Reshaping a minibinder against an MmcQ/YjbR family protein

The surface we want to cover is built mostly from loops, with a few strands alongside. It offers a cluster of histidines, a patch of aromatic and aliphatic side chains, and several charged groups. It belongs to our target, an MmcQ/YjbR family DNA-binding protein from Actinomycetes.

Here is the target: MTGWGEQDRRAAEERLRTIVADLPGTSAEESHGHVGFFVRGKRFAWLLVNHHDDGRLAVWVKAPPGEQEALVSSAPEHYFVPPYLGTRGWLGVRLDGEPDWGEITGLLDQGWRLNAGSRLRAELDS

And here is the starting binder, 65 residues with three helices: SYANLTPAERQRRFEYWRDLYYEIMGGEAAAAEDDPADAAYGPVRLLSEAEVRRMFEENLRRLAQ

Predicted starting complex, target first:
């Protein structure tokens, strides 16, 4: 796992914004160099850049109960328990190195679905 | 090294840490009150600023090793 730079951060942010823009009802907000993704005013994903000097480029994603434990156990090189939100089942996903953007797209869709409500979910599924 | 931060650098880093903590957890506290999907985890208790400072100081010690 080698380092990453500002170009990697910009590329990851652009990929995340593109994926999230296809999900109905979303918005993004930058704060303190990090980017939060929201649906119906509720955050479901958060791009965290070197959070507390952890050396990671990562997205934290809201996940259903049980999934954090399963993914961190099976693939700890890609997934981790994020600070603060980890006790509430959120999943940390590394974006540094060689991330699987297909998996990340699925995780973002999943996180969005937890917050979107039935109307927005029906809009996407139609 | 993190062990050699000046008092001013340490204070600036604490303030950044504190503000980010409350943004993250303040948002989650509001969401948890409104969202039955979060019921499995119970209410969010926000740390006091003193508790956040202790957490910050513990993290600095970890980074200094």
């Amino acid at each position: 796992m080698t380092g990453w730079g500002e170009q990697d951060r910009r590329a990851a942010e652009e990929r995340l914004r593109t994926i999230v823009a296809d999900l109905p009802g979303t918005s993004a907000e930058e704060s303190h160099g990090h980017v939060g993704f929201f649906v119906r005013g509720k955050r479901f994903a958060w791009l965290l850049v070197n959070h507390h000097d952890d050396g990671r480029l990562a997205v934290w994603v809201k996940a259903p109960p049980g999934e954090q434990e399963a993914l961190v156990s099976s693939a700890p090189e890609h997934y981790f328990v994020p600070p603060y939100l980890g006790t509430r089942g959120w999943l940390g996903v590394r974006l540094d190195g060689e991330p699987d953007w297909g998996e990340i797209t699925g995780l973002l869709d999943q996180g969005w679905r937890l917050n979107a409500g039935s109307r927005l979910r029906a809009e996407l599924d139609s | 090294s993190y062990a050699n931060l000046t008092p001013a650098e340490r204070q600036r880093r604490f303030e950044y840490w504190r503000d980010l903590y409350y943004e993250i957890m303040g948002g989650e506290a509001a969401a948890a009150e409104d969202d039955p999907a979060d019921a499995a985890y119970g209410p969010v208790r926000l740390l006091s600023e003193a508790e956040v400072r202790r957490m910050f100081e513990e993290n600095l010690r970890r980074l200094a090793q």

Every structure and every change in binding here is a computational prediction, not an observation.

At the outset, the binder's first helix runs past target His32, His34 and His52 and lies against target Trp46, Tyr84 and Leu85. Its second helix meets target Lys62 and the loop around Arg88, and its third reaches target Tyr84. Each round makes a few swaps in the best design so far and is judged against it.

We begin with M55R+R62S, and predicted binding is about the same. Binder Met55, in the third helix, rests on target Tyr84, whereas arginine only brushes target Thr87. Binder Arg62 hardly reaches target His52, so serine has little to lose. Elsewhere, binder Phe56 picks up that histidine, which may offset the lost packing. We keep the starting design.

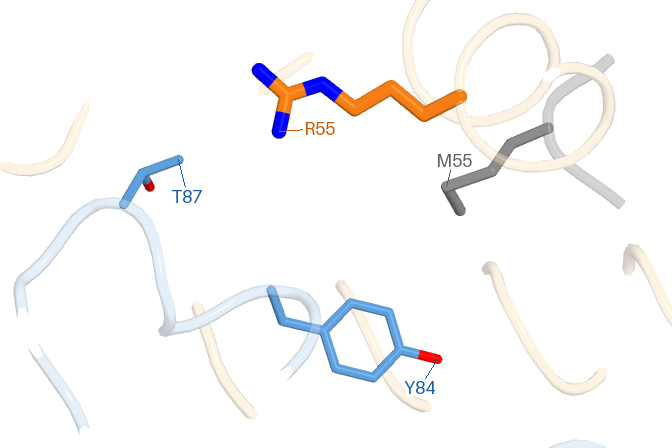
M55R beside target Tyr84 and Thr87, with the old side chain gray, the new one orange and target residues blue. Each close-up shows one of several predicted models, with close polar atoms joined by dashes; some don't hold up in repeat predictions, and the text doesn't count them.

In round two, the model suggests that D38L+Y41R compromises binding. In the second helix, binder Asp38 forms a salt bridge with target Lys62, and binder Tyr41 lies along target Thr87, Arg88 and Gly89. Removing an acid and adding a base plausibly suits this positive patch poorly, but the variant cannot be placed reliably, so its new contacts are unknown.

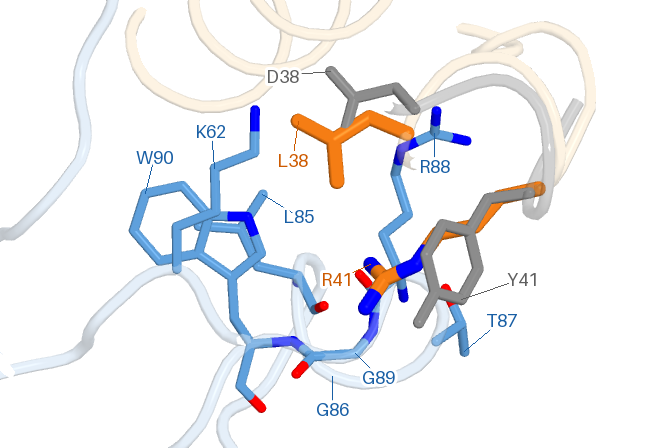
D38L+Y41R laid onto the earlier pose, near target Lys62, Thr87, Arg88 and Gly89.

With Y21L+L63H in round three, the binder's hold is expected to loosen sharply. No dependable pose emerges. Binder Tyr21, in the first helix, sits against target Tyr84, while Leu63, in the binder's tail, only grazes target His52 and Asp53. The lost aromatic ring is the likelier cause, though we cannot separate the two.

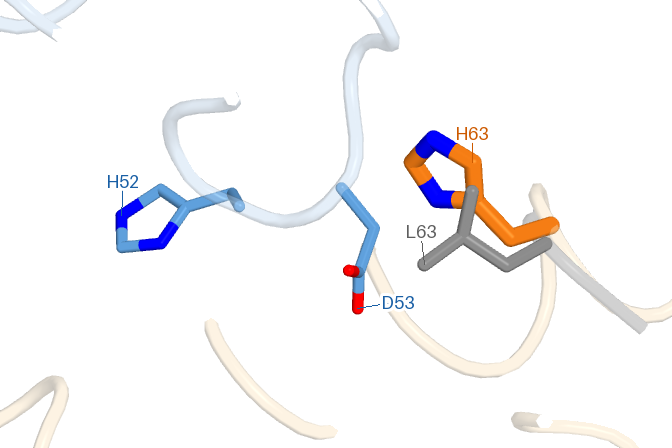
L63H laid onto the earlier pose, beside target His52 and Asp53.

In round four, predicted binding with R13G+M25I+D38A worsens, and the pose becomes uncertain. Two salt bridges lose their binder partners: Arg13, which pairs with target Asp53, and Asp38, which pairs with target Lys62. Glycine may also weaken the first helix, and branched isoleucine may fit target Tyr84 and Leu85 less well than flexible methionine.

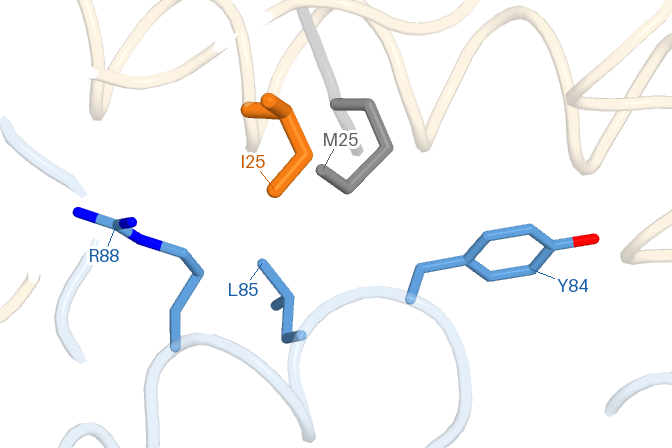
M25I with target Tyr84, Leu85 and Arg88.

As for W17F+E58A in round five, modelled binding is essentially unaffected. Binder Trp17, in the first helix, packs against target His52 and hydrogen-bonds to it. Phenylalanine gives up the bond but keeps the packing and adds target Tyr84, so a hydrophobic ring may be enough here. Binder position 58 has no lasting contact either way. Neither swap is kept.

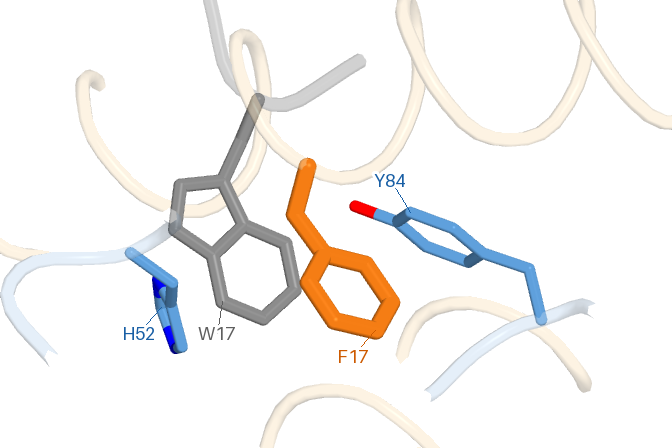
W17F with target His52 and Tyr84.

Round six brings E28I+A37L+G42D, which appears in the model to compromise binding. No convincing placement is found. Isoleucine cannot replace the salt bridge from binder Glu28 to target Arg88. Binder Gly42 bonds to that arginine through its backbone, in a loop shape that aspartate might resist. Binder Ala37 only skims target Leu114 beforehand.

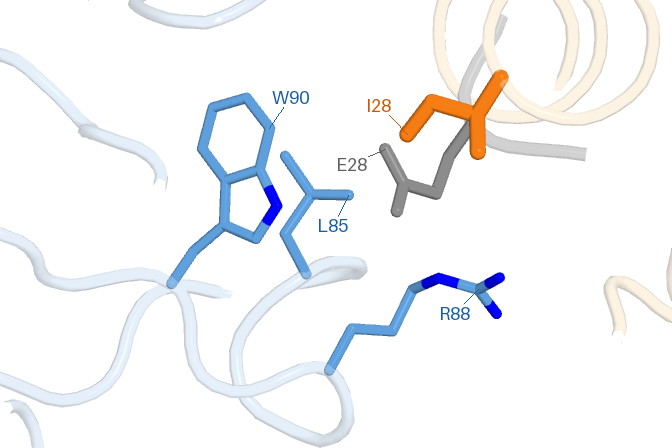
E28I with target Leu85, Arg88 and Trp90.

Given W17F+A37E+Y41A in round seven, the predicted hold loosens. The pose is unresolved, but we have seen W17F tolerated, so suspicion falls on the second helix. There, alanine removes the ring covering the target's Arg88 loop, and glutamate brings a charge near the hydrophobic target Leu114.

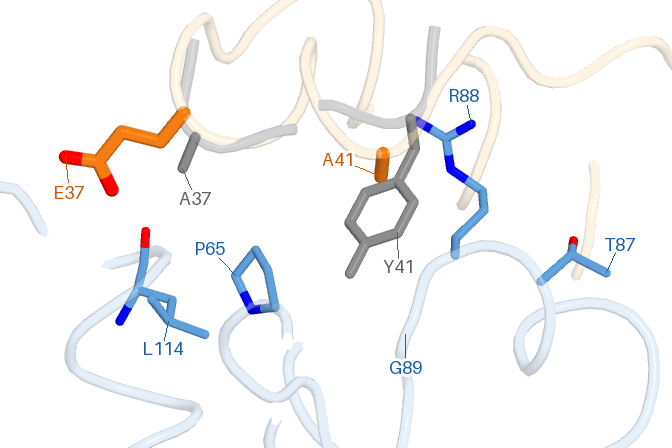
A37E+Y41A laid onto the earlier pose, near target Pro65, Arg88 and Leu114.

In round eight, computed binding with W17H+Y21M worsens. These first-helix rings normally meet target His52 and Tyr84, respectively. Histidine is smaller and more polar than tryptophan, and methionine has no flat face, so poorer packing is a reasonable guess, though we have no trustworthy pose to check.

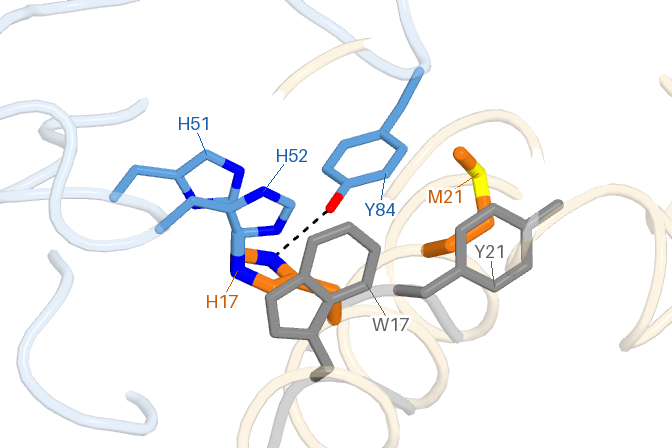
W17H+Y21M with target His51, His52 and Tyr84.

Turning to E28S+N59V in round nine, predicted binding suffers. Binder Glu28 lies across target Leu85 and pairs with target Arg88, and the short serine scarcely reaches either. Valine at binder position 59 packs more closely on target His52 than asparagine does, but binder Tyr16 loses its bond to the backbone of target His32. The losses seem to outweigh the gain, and the starting design stays.

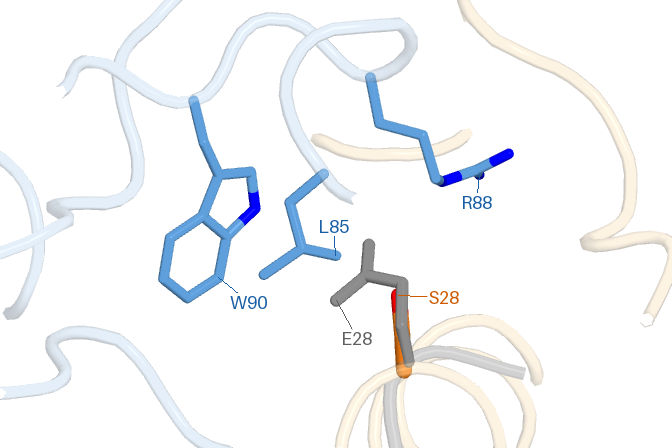
E28S with target Leu85, Arg88 and Trp90.

In round ten, according to the model, I24V+P36E+A40E boosts binding. Binder Ile24 sits among target Trp46, Trp60, Tyr84 and Leu85. The smaller valine lets go of Trp60, keeps the others and adds target Arg43. In the second helix, the new Glu40 reaches target Pro65, while binder Glu36 finds no regular partner. Binder Trp17 also gains target His51 and Pro83.

Perhaps the first helix settles more comfortably, or perhaps the added acids suit the basic surface nearby. No single swap can take the credit, and all three go forward.

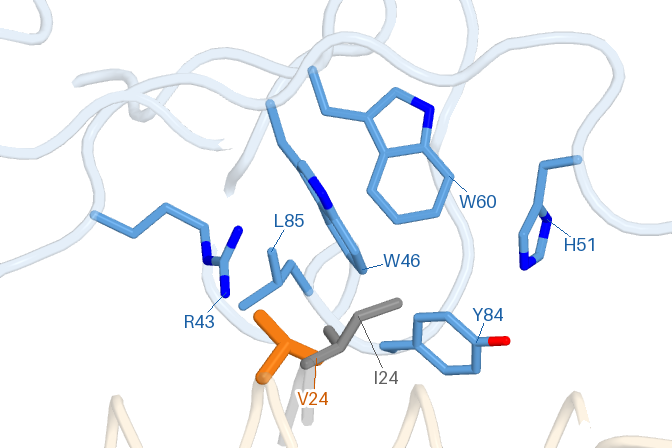
I24V among target Arg43, Trp46, Trp60, Tyr84 and Leu85.

With Y2N+Y21F+P43D in round eleven, the hold is predicted to loosen greatly. Binder Tyr2 leans on target Asp53 and bonds to its backbone, binder Tyr21 meets target Tyr84, and binder Pro43 lightly touches target Arg88. We remove a ring, a hydroxyl and a loop's rigid proline together, and without a credible pose any of them could be responsible.

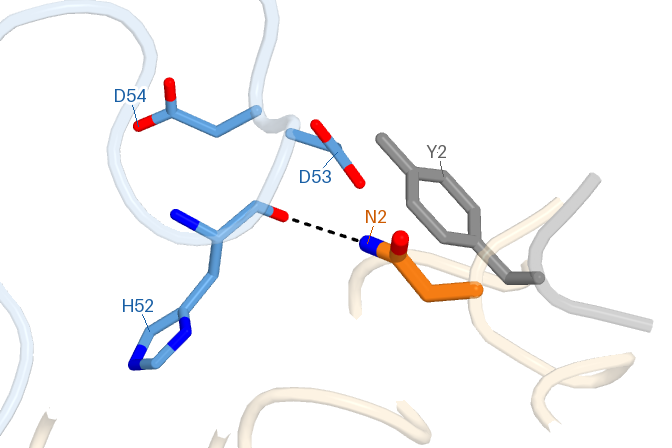
Y2N with target His52, Asp53 and Asp54.

In round twelve, modelled binding with Y2L+R13Y+Y41G worsens severely. Binder Tyr2 and Arg13 both hold target Asp53, and their replacements lack the hydroxyl and the charge, respectively. Glycine strips away the side chain lying on target Pro65, Arg88 and Gly89. Two separate parts of the interface probably weaken at once, and no clear pose remains.

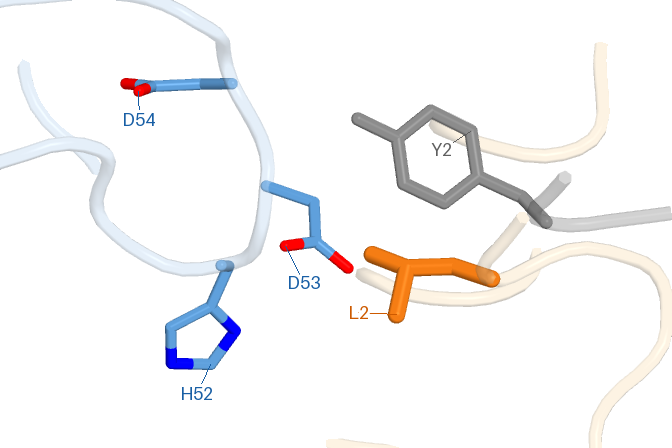
Y2L with target His52, Asp53 and Asp54.

On V24Y+A37I+L63Y, in round thirteen, predicted binding suffers badly. Binder Val24 is already surrounded by target Arg43, Trp46, Tyr84 and Leu85, so tyrosine may simply be too large. The other two positions are more peripheral, beside target Leu114 and His52. The variant has no reliable placement, so crowding remains an inference.

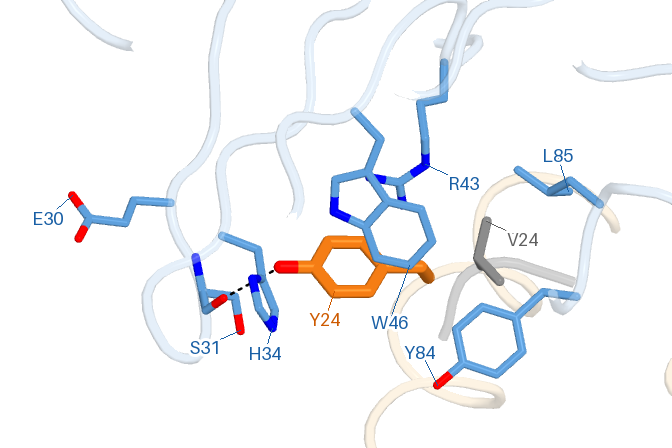
V24Y among target Arg43, Trp46, Tyr84 and Leu85.

Round fourteen is D38Q+Y41E+L63K, which the model expects to compromise binding heavily. The pose is again in doubt. Glutamine lacks the charge that pairs with target Lys62, and glutamate cannot supply tyrosine's broad face against target Pro65, Arg88 and Gly89. The lysine replaces only a glancing contact with target His52.

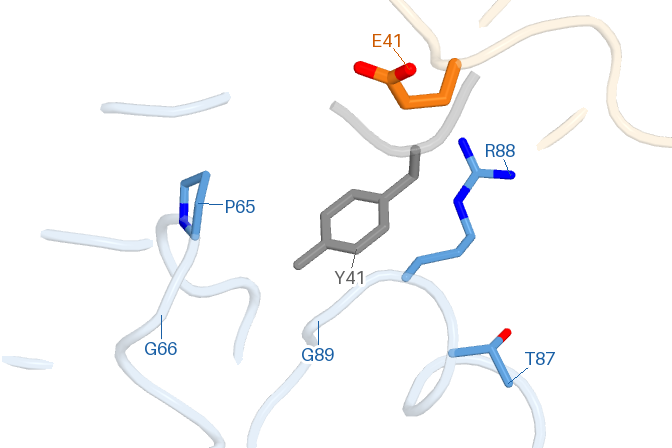
Y41E with target Pro65, Arg88 and Gly89.

Once E23L+E40Y is present, in round fifteen, the computed hold loosens markedly. Binder Glu23, in the first helix, hydrogen-bonds to target Ser31, which a leucine side chain cannot do. Binder Glu40 rests on target Pro65, where tyrosine adds bulk. Losing two acids may matter as well, but there is no firm pose to tell us.

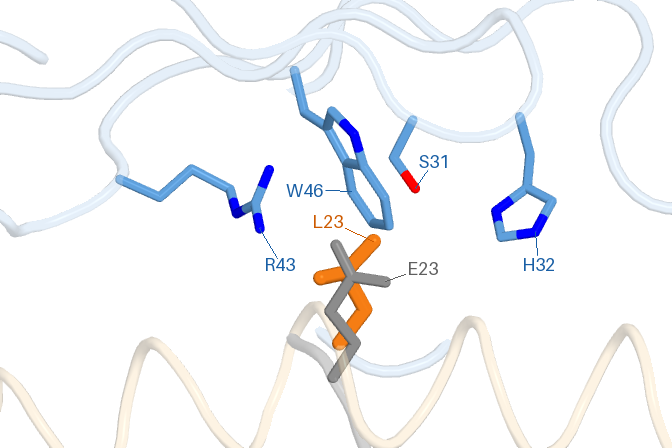
E23L with target Ser31, His32, Arg43 and Trp46.

In round sixteen, predicted binding with Y41D+L60Y+L63V worsens greatly, leaving no settled pose. The two binder leucines make only faint contact with target His52, whereas binder Tyr41 covers target Pro65, Arg88 and Gly89. An acid beside an arginine sounds attractive, yet this spot seems to prefer a ring.

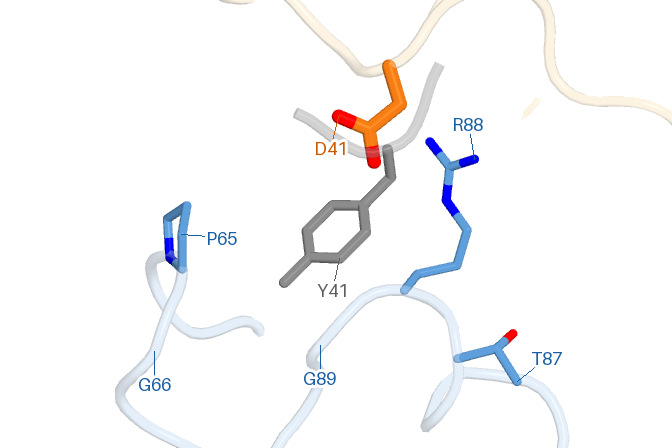
Y41D with target Pro65, Arg88 and Gly89.

As for Y2H+A37I+N59H in round seventeen, predicted binding improves. Binder Asn59 only just reaches target His52, while histidine packs against it and bonds to its backbone. Binder His2 stays on target Asp53 without tyrosine's hydrogen bond, and binder position 37 moves from target Leu114 to Lys62.

The gain comes even though binder Asp38 loses its bridge to that lysine and binder Glu23 loses its bond to target Ser31. The closer grip on target His52 may compensate. A37I also appears in round thirteen, which suggests its companions cause the trouble there. We carry all three swaps forward.

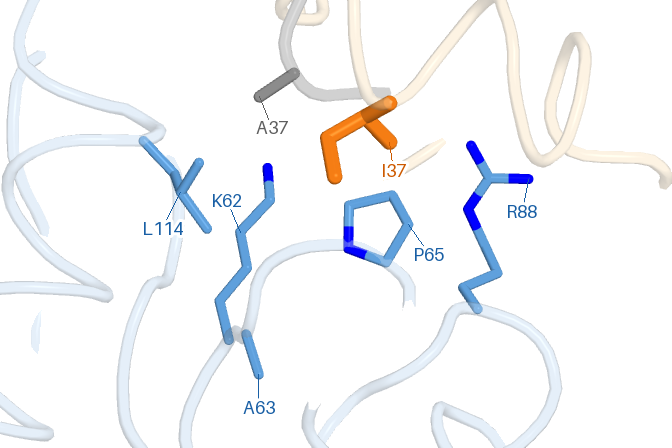
A37I with target Lys62, Pro65 and Leu114.

In round eighteen, the prediction is that E23D+A32Q compromises binding. Binder Glu23 now just brushes target Ser31, His32 and Arg43, and the shorter aspartate keeps none of these steadily. In the binder loop that follows, Ala32 makes a backbone hydrogen bond to target Lys42, which disappears with glutamine. Added packing of binder Tyr41 on target Gly89 apparently does not make up the difference.

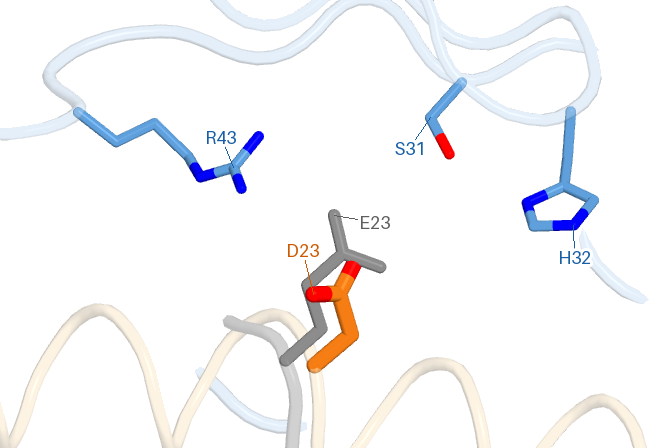
E23D with target Ser31, His32 and Arg43.

With H59S+L63I in round nineteen, the hold is predicted to tighten. Serine gives up histidine's packing but still hydrogen-bonds to target His52, and isoleucine drops the tail's contact with target Asp54. Those local changes hardly explain a gain, so shifts elsewhere may. Binder Arg13 trades its bridge to target Asp53 for a bond to the backbone of target His52, while binder Leu20 and Glu23 recover target His32 and Ser31, respectively. Both swaps are kept.

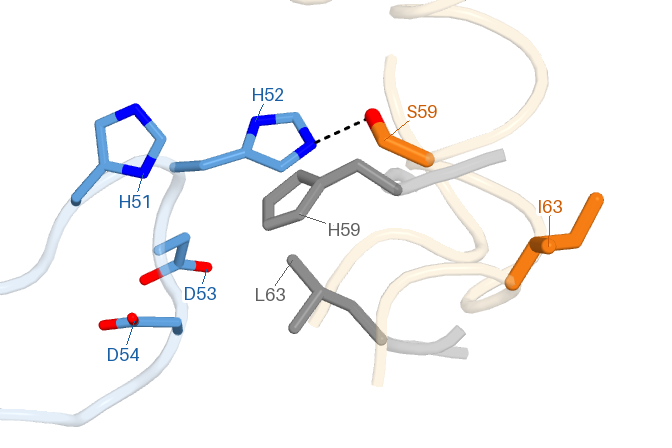
H59S+L63I with target His51, His52, Asp53 and Asp54.

That gives us the best design overall, Y2H+I24V+P36E+A37I+A40E+N59S+L63I, which is predicted to bind far better than the start, with a confidently modelled interface.

Here is its sequence: SHANLTPAERQRRFEYWRDLYYEVMGGEAAAAEDDEIDAEYGPVRLLSEAEVRRMFEESLRRIAQ

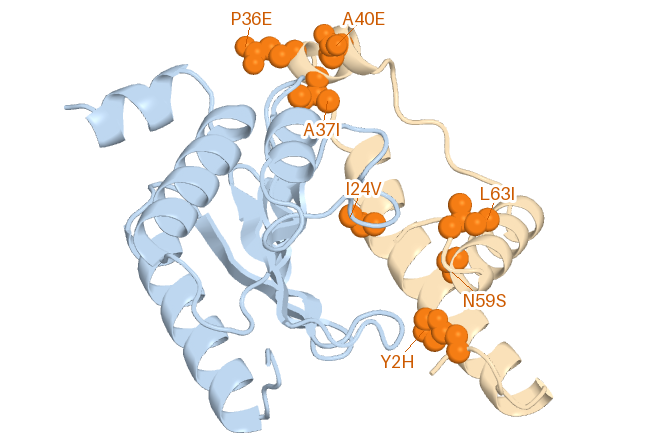
The whole final complex, with the target pale blue, the binder pale orange and side chains that differ from the start as orange spheres.

So what does this target want? Remembering that the swaps always come in groups, the predictions favor a hydrophobic face on the first helix. That means rings at binder positions 17 and 21 against target His52 and Tyr84, with binder Leu20, a compact Val24 and Met25 covering the patch of target Trp46, Tyr84 and Leu85. They favor tyrosine at binder position 41 on the target's Arg88 loop, since every variant replacing it fares worse.

Around that core, they favor hydrogen-bonding partners for target His52, here binder Arg13 and Ser59. They also favor long glutamates at binder positions 23 and 28 and an acid at 38; in the final model, binder Glu23 pairs with target Arg43 and binder Asp38 with target Arg88. They advise against a bulky ring at binder position 24, against shortening or neutralizing those acids, and against giving up the binder's tyrosines at 21 and 41.